Scientist: The binder covers a patch made mostly of loops, with a short helical stretch, on dTDP-4-dehydrorhamnose 3,5-epimerase from bacteria. The patch mixes greasy residues with charged ones of both signs. Here are the two chains.

Target sequence: MTRHWQRIESLVSGSMEVPGLPGVRLDTIPVFPDPRGTLHELFRVDEVPPGFQPLMACSSWSHSGVVRGPHQHVQQDDYFTFAGPSDFLVALWDARPGAAGADRGWLIEAGQTHPLHIYVPRGVVHGYKNVGSVSGLVVTVTSLLYRGWGRRDPVDEIRHELDPKVPYVFPEV

Starting binder, the first baseline: SEEFEKKEEEIYKELLKDLRELYERVEENPGMSEEEADKEFLKIYRKFRKKMRKLIEEEEKRLSQ

Folding the sequences together gives this model.
Amino acid sequence: MTRHWQRIESLVSGSMEVPGLPGVRLDTIPVFPDPRGTLHELFRVDEVPPGFQPLMACSSWSHSGVVRGPHQHVQQDDYFTFAGPSDFLVALWDARPGAAGADRGWLIEAGQTHPLHIYVPRGVVHGYKNVGSVSGLVVTVTSLLYRGWGRRDPVDEIRHELDPKVPYVFPEV
Amino acid sequence: SEEFEKKEEEIYKELLKDLRELYERVEENPGMSEEEADKEFLKIYRKFRKKMRKLIEEEEKRLSQ
């Protein structure tokens, strides 16, 4: 059970490392409106954290109120884009050696209202909930291929939500 | 297939059980080093991945003639 939650205030511009959570980085996303709609970039190799090598992109579509995760990767790093539709509450825990584990959690608001990339290195447990009133989109750029080359490998993922005694519990909003 | 998915779920449940037991041992033995705990974690994870790879290979053989 998480005893200490830290809510990170919305980032207005630029980038920041999440305090107390080494290697987790937030980047604001410029969104460019025009008469046809909007445009934003999903990632740039000259802007992603040093050492992150994007190999694949995937997207998920979540109905209002749906929680995805919590998940953790052992060898994969993730570069998330939360830029709408809808808004999400992102929960993070540090399961790396020597870290607080499930005892301490971080909350980040991200989505249409606060467009962010969130970099989540391996060993950081993460989940997100659509807290808006419409279905929402999350794009994830990953440093591994899903199930490896030719989909011949197991997924690099620990799905904590399948644990009947799950230590990483998404907070009630 | 349903058989594949059922076997996959069982291997995942074993992983989560093994990880919980490791975390309990770490809590009960505060003298255990971070390095030792990490080695045990990786050993458990490699066992999980090995079982999953075998399951995937068996399914591929079943689907190929």
């Amino acid at each position: 059970m998480t005893r200490h939650w830290q809510r990170i205030e919305s980032l207005v511009s630029g980038s920041m490392e999440v305090p107390g959570l080494p290697g987790v980085r937030l980047d604001t996303i410029p969104v460019f409106p025009d008469p046809r709609g909007t445009l934003h970039e999903l990632f740039r190799v000259d802007e992603v954290p040093p050492g992150f090598q994007p190999l694949m992109a995937c997207s998920s579509w979540s109905h209002s109120g749906v929680v995805r995760g919590p998940h953790q990767h052992v060898q994969q790093d993730d570069y998330f884009t939360f830029a709408g539709p809808s808004d999400f509450l992102v929960a993070l825990w540090d399961a790396r050696p020597g870290a607080a584990g499930a005892d301490r959690g971080w909350l980040i608001e991200a989505g249409q209202t606060h467009p962010l990339h969130i970099y989540v290195p391996r060993g950081v447990v993460h989940g997100y909930k659509n807290v808006g009133s419409v279905s929402g989109l999350v794009v994830t750029v990953t440093s591994l291929l899903y199930r490896g080359w030719g989909r011949r490998d197991p997924v690099d993922e620990i799905r904590h939500e399948l644990d009947p005694k799950v230590p990483y519990v998404f907070p009630e909003v | 297939s349903e058989e594949f998915e059922k076997k996959e779920e069982e291997i995942y449940k074993e992983l989560l059980k093994d990880l919980r037991e490791l975390y309990e041992r770490v809590e009960e033995n505060p003298g255990m080093s971070e390095e030792e705990a990490d080695k045990e974690f990786l050993k458990i994870y490699r066992k999980f991945r090995k079982k999953m790879r075998k399951l995937i290979e068996e399914e591929e053989k079943r689907l190929s003639q």

Colleague: Everything we say about structure or binding here is a computer prediction; none of it has been measured at the bench. On the target, Pro97, Pro154, Ile158 and Leu162 offer greasy contacts, while Asp153, Asp163 and Arg147 offer charge. Two binder helices lie across them. Helix 1 brings Tyr12, Leu15, Leu16 and Arg20; helix 2 brings Glu34, Phe41, Tyr45, Arg49, Arg53 and Ile56.

Scientist: Take helix 2 first, with Y45A and I56W together. Binder Tyr45 rests against target Val74 and Ile158 and hydrogen-bonds to Asp156 and the backbone of Glu157. Binder Ile56 sits on target Pro154. How would you rate the pair as a modification to binding?

Colleague: Harmful, most likely, and by a large margin, so the baseline stays. The model finds no reliable placement for this design, so there are no new contacts to read. Alanine is too small and nonpolar to replace tyrosine's contacts, which may be part of the loss; the share due to I56W is unknown.

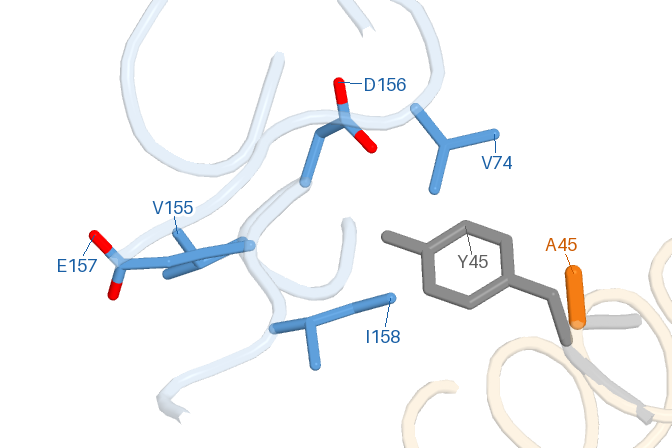
Close-up of Y45A laid onto the earlier design's pose, with the old side chain in gray, the new one in orange and target residues Val74, Val155, Asp156, Glu157 and Ile158 in blue. Here and below, any dashes link polar atoms that lie close in one sampled model; the description keeps to bonds found in a majority of the models.

Scientist: Next, L16F on helix 1, with E27A. Binder Leu16 touches target Leu162 and Asp163; binder Glu27 touches nothing steadily. Is the pair an upgrade over the baseline?

Colleague: Yes, a predicted upgrade, and this design becomes the baseline. Phe16 keeps the old contacts and adds target Ile158 and His160, probably because the ring is larger. Elsewhere, binder Tyr12 gains a hydrogen bond to the backbone of target Arg159 and binder Glu60 a salt bridge with target Arg147, while binder Leu19 lets go of Ile158. Ala27 still touches nothing.

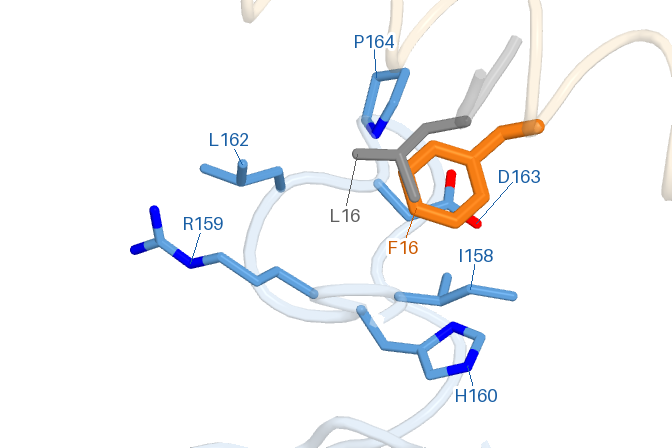
Close-up of L16F with target residues Ile158, Arg159, His160, Leu162, Asp163 and Pro164.

Scientist: Now L15Y and D38I. Binder Leu15 sits on target Ile158, and binder Asp38 on target Pro97. Would the result be a stronger or weaker binder?

Colleague: Weaker, by prediction, and far so; the baseline holds. Tyr15 still meets Ile158, but Ile38 loses Pro97. Binder Glu8 and Lys13 pick up new contacts, including a salt bridge from Glu8 to target Arg159. Against that, Phe16 loses Leu162, Phe41 loses Ile158, and Tyr45 loses its hydrogen bond to the Glu157 backbone. The bulkier tyrosine may disturb its neighbors, though the two replacements can't be separated.

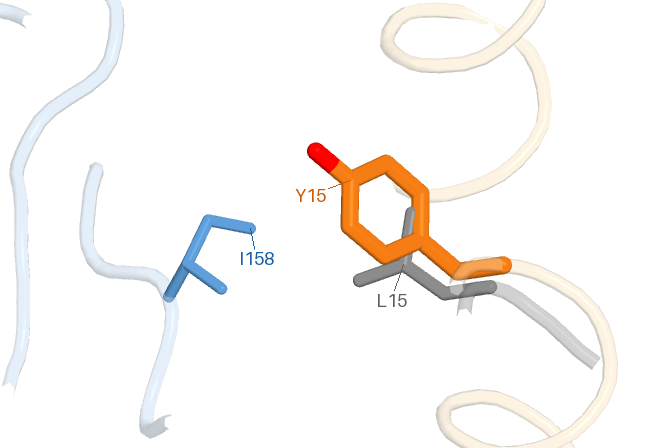
Close-up of L15Y with target residue Ile158.

Scientist: What about F16K with R49Y? Binder Phe16 touches target Ile158, His160, Leu162 and Asp163. Binder Arg49 rests on target Pro154 and hydrogen-bonds to the backbone of Pro154 and Val155. Harmful or helpful?

Colleague: Harmful, apparently, with a large predicted drop, so the baseline is unchanged. Again the model gives no trustworthy pose. A charged lysine probably suits the greasy part of this site less well than an aromatic ring, but R49Y could share the blame.

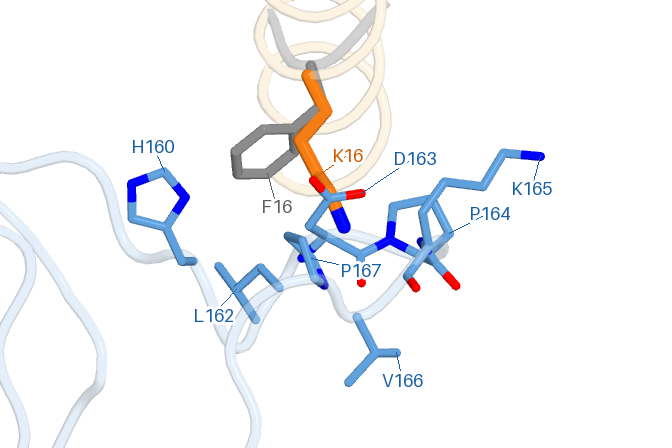
Close-up of F16K laid onto the earlier design's pose, with target residues His160, Leu162, Asp163, Pro164, Lys165, Val166 and Pro167.

Scientist: Consider D38Y plus R53K. Binder Asp38 sits on target Pro97. Binder Arg53 forms a salt bridge with target Asp153, hydrogen-bonds to the backbone of Arg152 and touches Pro154. Any binding penalty?

Colleague: None; the prediction shows a bonus, and this design is the new baseline. Tyr38 still meets Pro97, and Lys53 keeps every contact Arg53 had. Tyr12 and Phe16 both lose Ile158, so the contacts don't explain the gain. An uncharged aromatic ring may suit Pro97 better than an acid does.

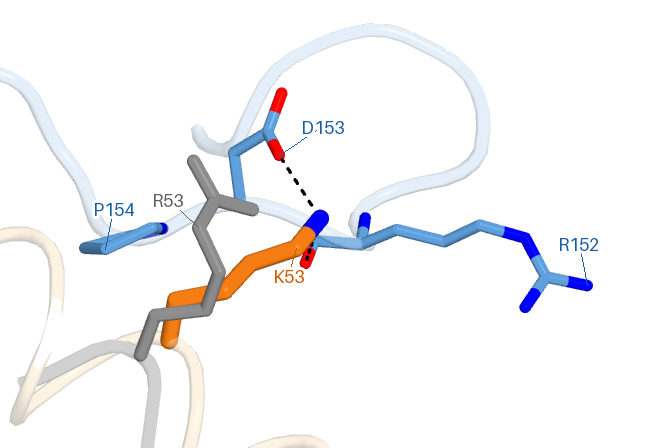
Close-up of R53K with target residues Arg152, Asp153 and Pro154.

Scientist: Then K53V and I56A. Binder Lys53 has the contacts just described, and binder Ile56 rests on target Pro154. Your rating for binding?

Colleague: Harmful, most likely, so the baseline stays. Val53 keeps only Pro154, and Ala56 touches nothing steadily. Tyr38 loses Pro97 and Arg49 loses Pro154, while Phe16 regains Ile158 and binder Tyr23 reaches target Ala95 and Pro97. Valine has no charge to pair with Asp153, a likely part of the cost.

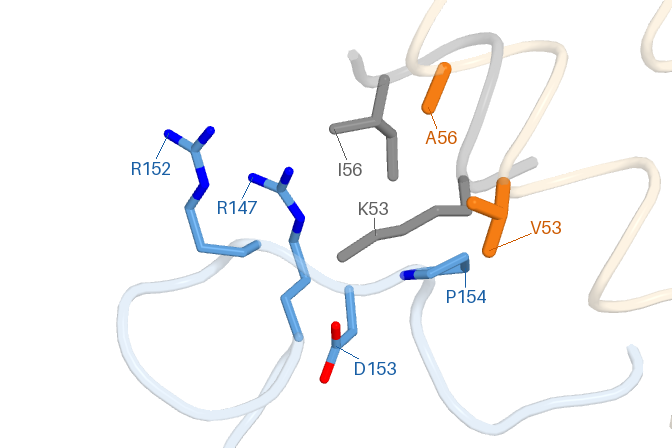
Close-up of K53V and I56A with target residues Arg147, Arg152, Asp153 and Pro154.

Scientist: L15V with E60S, then. Binder Leu15 sits on target Ile158; binder Glu60 lies lightly near target Arg147, Arg151 and Arg152. An upgrade over the baseline?

Colleague: No, a predicted downgrade, and the baseline remains. Val15 no longer reaches Ile158, and Ser60 has no steady contact. Valine is shorter than leucine, and serine lacks the negative charge that suits those arginines. Either loss could matter.

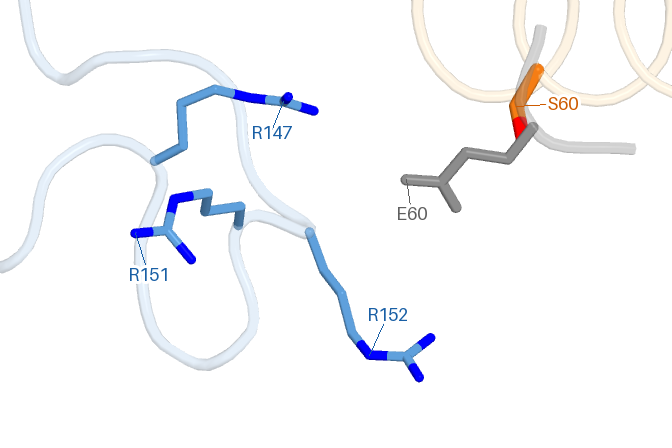
Close-up of E60S with target residues Arg147, Arg151 and Arg152.

Scientist: Y23F and K53S: binder Tyr23 has no steady contact, while binder Lys53 holds target Asp153, the Arg152 backbone and Pro154. Stronger or weaker?

Colleague: Weaker, by prediction; the baseline is kept. Ser53 touches only Pro154, and Phe23 still touches nothing. Phe16 regains Ile158, which doesn't rescue the design. Losing the positive charge opposite Asp153 is the likeliest reason.

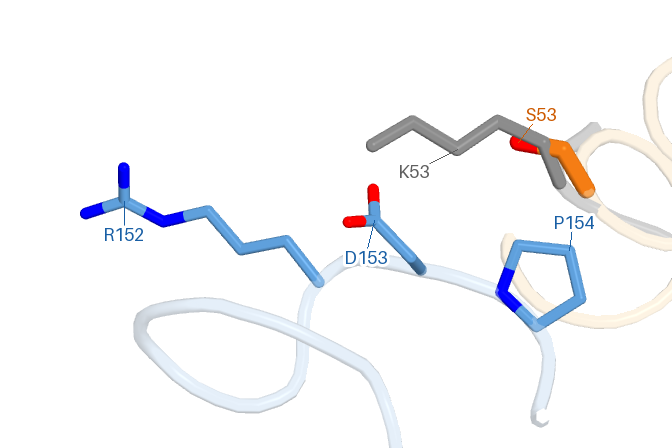
Close-up of K53S with target residues Arg152, Asp153 and Pro154.

Scientist: Now K13A and E34P. Binder Lys13 makes no steady contact; binder Glu34 touches target Pro97 and Gly98. Harmful or helpful?

Colleague: Neither, apparently; the design is predicted to bind about as well as before, and the baseline isn't replaced. Pro34 keeps Pro97 but drops Gly98, and Ala13 touches nothing. That glutamate's charge may matter little here.

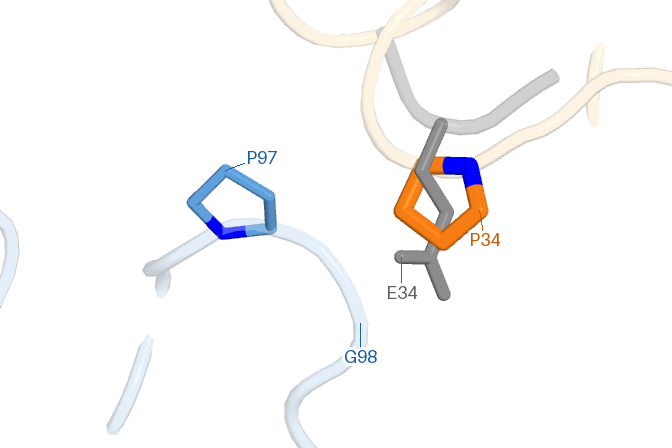
Close-up of E34P with target residues Pro97 and Gly98.

Scientist: E5D with R49M. Binder Glu5 touches nothing steadily. Binder Arg49 sits on target Pro154 and hydrogen-bonds to the backbone of Pro154 and Val155. Any penalty?

Colleague: None; a bonus is predicted, and this design becomes the baseline. Met49 gives up both hydrogen bonds and keeps Pro154, while Asp5 still touches nothing. A long, uncharged side chain may simply suit the proline better.

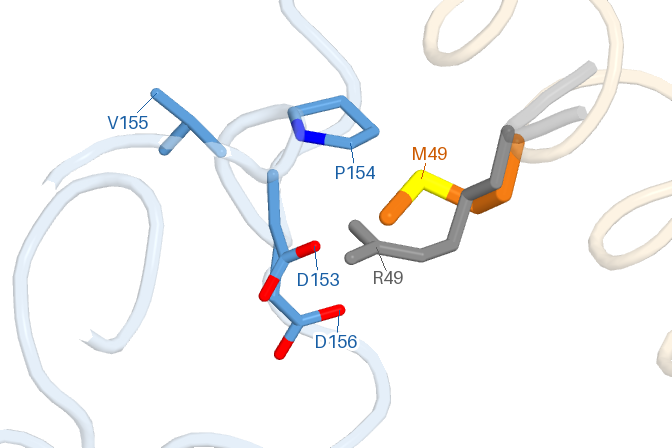
Close-up of R49M with target residues Asp153, Pro154, Val155 and Asp156.

Scientist: F48Y and E57D next. Binder Phe48 only grazes target Glu157, and binder Glu57 has no steady contact. How do you rate them?

Colleague: Harmful, most likely, so the baseline stands. Tyr48 still grazes Glu157 and Asp57 now grazes target Arg152. The visible losses are elsewhere: Tyr12 drops its hydrogen bonds to the Glu157 and Arg159 backbones, and Leu15 drops Ile158. The contacts don't show why.

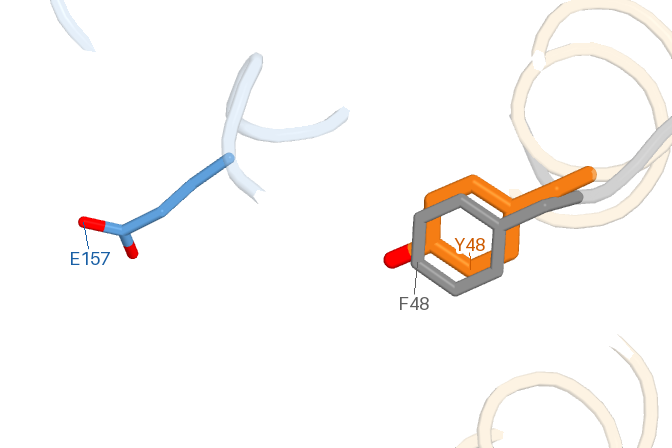
Close-up of F48Y with target residue Glu157.

Scientist: F16L and K53R would restore two of the starting residues. Binder Phe16 touches target His160, Leu162 and Asp163; binder Lys53 holds Asp153, the Arg152 backbone and Pro154. An upgrade?

Colleague: No, a downgrade, and a large one by prediction; the baseline is unchanged. Leu16 loses His160, and Arg53 keeps its salt bridge but loses the backbone hydrogen bond. Leu19 regains Ile158. The smaller, non-aromatic leucine probably covers less, though K53R may contribute.

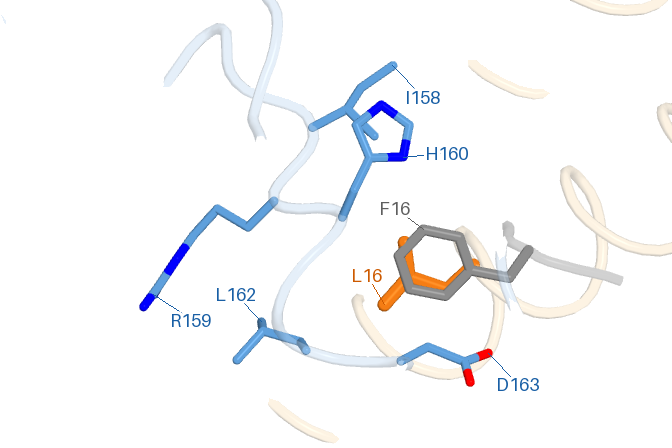
Close-up of F16L with target residues Ile158, Arg159, His160, Leu162 and Asp163.

Scientist: R20Y plus F41W. Binder Arg20 forms a salt bridge with target Asp163 and touches Lys165; binder Phe41 rests on target Val74 and Ile158. Stronger or weaker?

Colleague: Far weaker, by prediction, so the baseline stays. Tyr20 touches both residues but has only a hydrogen bond to Asp163. Trp41 loses Ile158, and Glu34 loses Pro97 and Gly98. The missing positive charge opposite Asp163 is one plausible cause; the bulkier Trp41 is another.

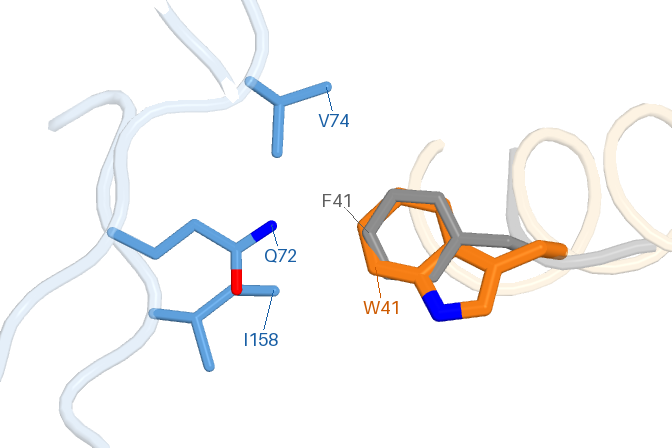
Close-up of F41W with target residues Gln72, Val74 and Ile158.

Scientist: E9R and K50R: neither binder Glu9 nor binder Lys50 has a steady target contact. Helpful or harmful?

Colleague: Neither, apparently. Predicted binding is about the same, and the baseline is retained. Both arginines also stay clear of the target, which fits the flat result.

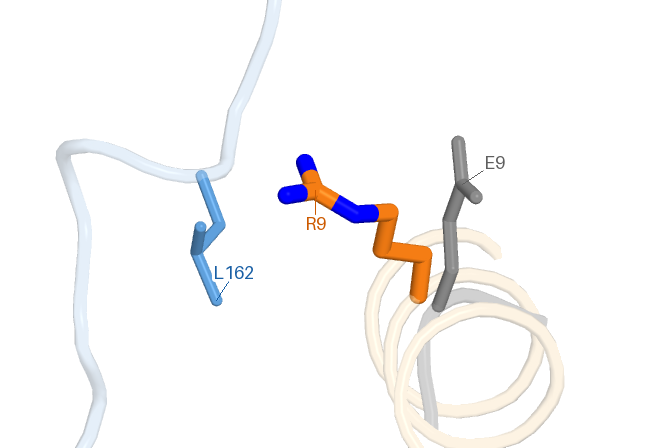
Close-up of E9R with target residue Leu162.

Scientist: Y45R with I56F. Binder Tyr45 touches target Val74 and Ile158 and hydrogen-bonds to Asp156 and the Glu157 backbone; binder Ile56 sits on Pro154. Any penalty?

Colleague: Yes, a large predicted penalty, and the baseline holds. No dependable pose emerges. Arginine could in principle attract the acids, but it lacks tyrosine's aromatic ring for Val74 and Ile158. I56F may add to the harm.

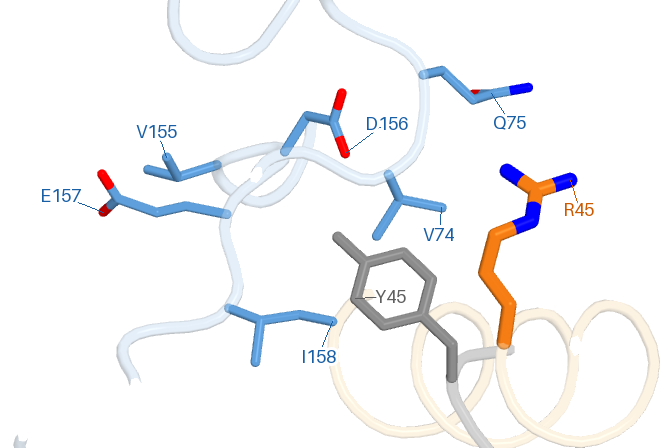
Close-up of Y45R with target residues Val74, Gln75, Val155, Asp156, Glu157 and Ile158.

Scientist: L15F and E34Y. Binder Leu15 meets target Ile158, and binder Glu34 meets Pro97 and Gly98. Your rating?

Colleague: Harmful, most likely, and strongly so; the baseline stays. Both new residues keep their old contacts, but Tyr12 loses both backbone hydrogen bonds and Phe16 loses His160. Added bulk may be upsetting the neighbors, and which replacement does it is unclear.

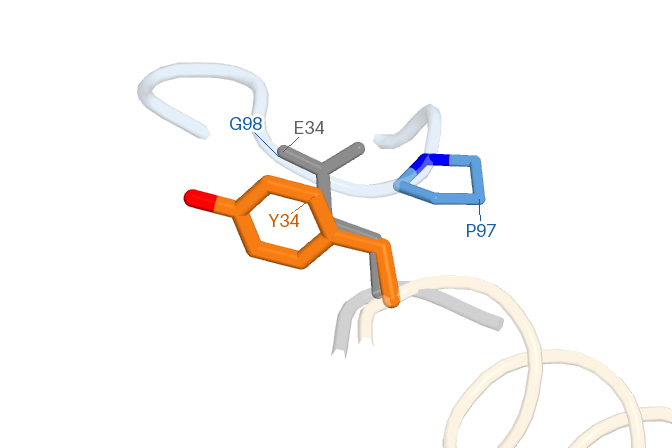
Close-up of E34Y with target residues Pro97 and Gly98.

Scientist: F16Q and E34K. Binder Phe16 covers target His160, Leu162 and Asp163; binder Glu34 touches Pro97 and Gly98. An upgrade?

Colleague: No, a large predicted downgrade, so the baseline remains. Gln16 keeps only Asp163 and Lys34 only Gly98. Tyr12 loses the Glu157 backbone and Leu15 loses Ile158, while Tyr23 gains target Pro167. Polar glutamine is probably a poor stand-in for the ring, with E34K's share unknown.

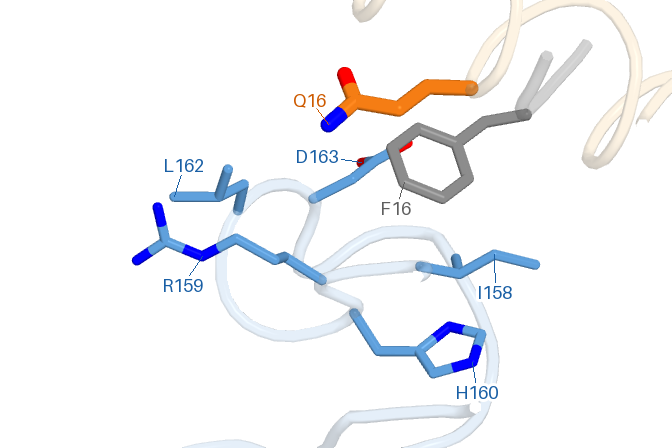
Close-up of F16Q with target residues Ile158, Arg159, His160, Leu162 and Asp163.

Scientist: F48G and M49V. Binder Phe48 grazes target Glu157, and binder Met49 rests on Pro154. Stronger or weaker?

Colleague: Far weaker, by prediction, and the baseline is not replaced. Val49 still meets Pro154, but Gly48 touches nothing. Tyr12 loses the Glu157 backbone, Leu15 loses Ile158 and Glu34 loses Pro97. New contacts from Glu8, Tyr23 and Phe41 don't compensate. Both side chains shrink, which may loosen the helix's fit.

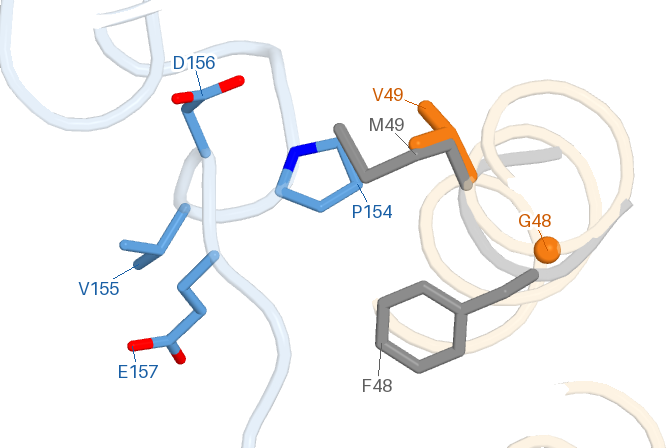
Close-up of M49V and F48G with target residues Pro154, Val155, Asp156 and Glu157.

Scientist: So which design finishes on top?

Colleague: The one carrying L16F, E27A, D38Y, R53K, E5D and R49M. It is predicted to bind far better than the start.

Final binder: SEEFDKKEEEIYKELFKDLRELYERVAENPGMSEEEAYKEFLKIYRKFMKKMKKLIEEEEKRLSQ

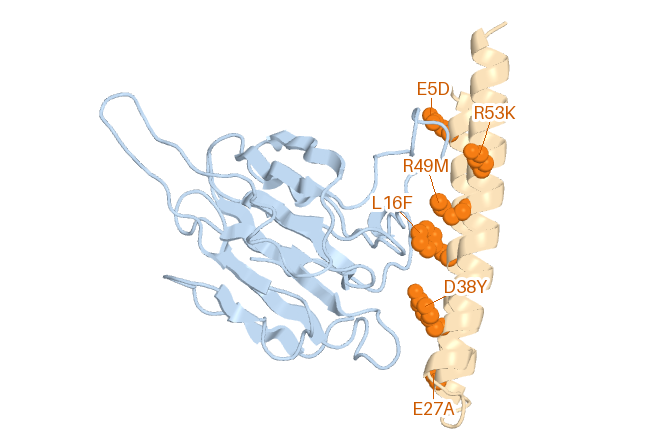
The whole final complex, with the target in pale blue, the binder in pale orange and the side chains that differ from the start as orange spheres.

Scientist: What does this target want from a binder?

Colleague: On helix 1, the predictions favor an aromatic Phe16 over target His160 and Leu162; leucine, lysine and glutamine there all sit in weaker designs. They favor leucine at 15 against Ile158, since valine, phenylalanine and tyrosine each appear in losing pairs. Arg20 opposite Asp163 looks worth keeping, on the strength of one paired test.

On helix 2, they favor Tyr45, which combines greasy contact with hydrogen bonds; alanine and arginine both come with large losses. Position 53 seems to want a positive charge for Asp153, with lysine in the best design and valine and serine in worse ones. Met49 and Ile56 suit Pro154, and Tyr38 suits Pro97, though those rest on paired replacements too. Glu60 near Arg147 is sensibly left acidic.

What to avoid, by the same predictions, is polar or charged residues in place of Phe16, extra bulk at 15, and loss of charge at 53. Positions that never touch the target, such as 9 and 50, offer little to gain.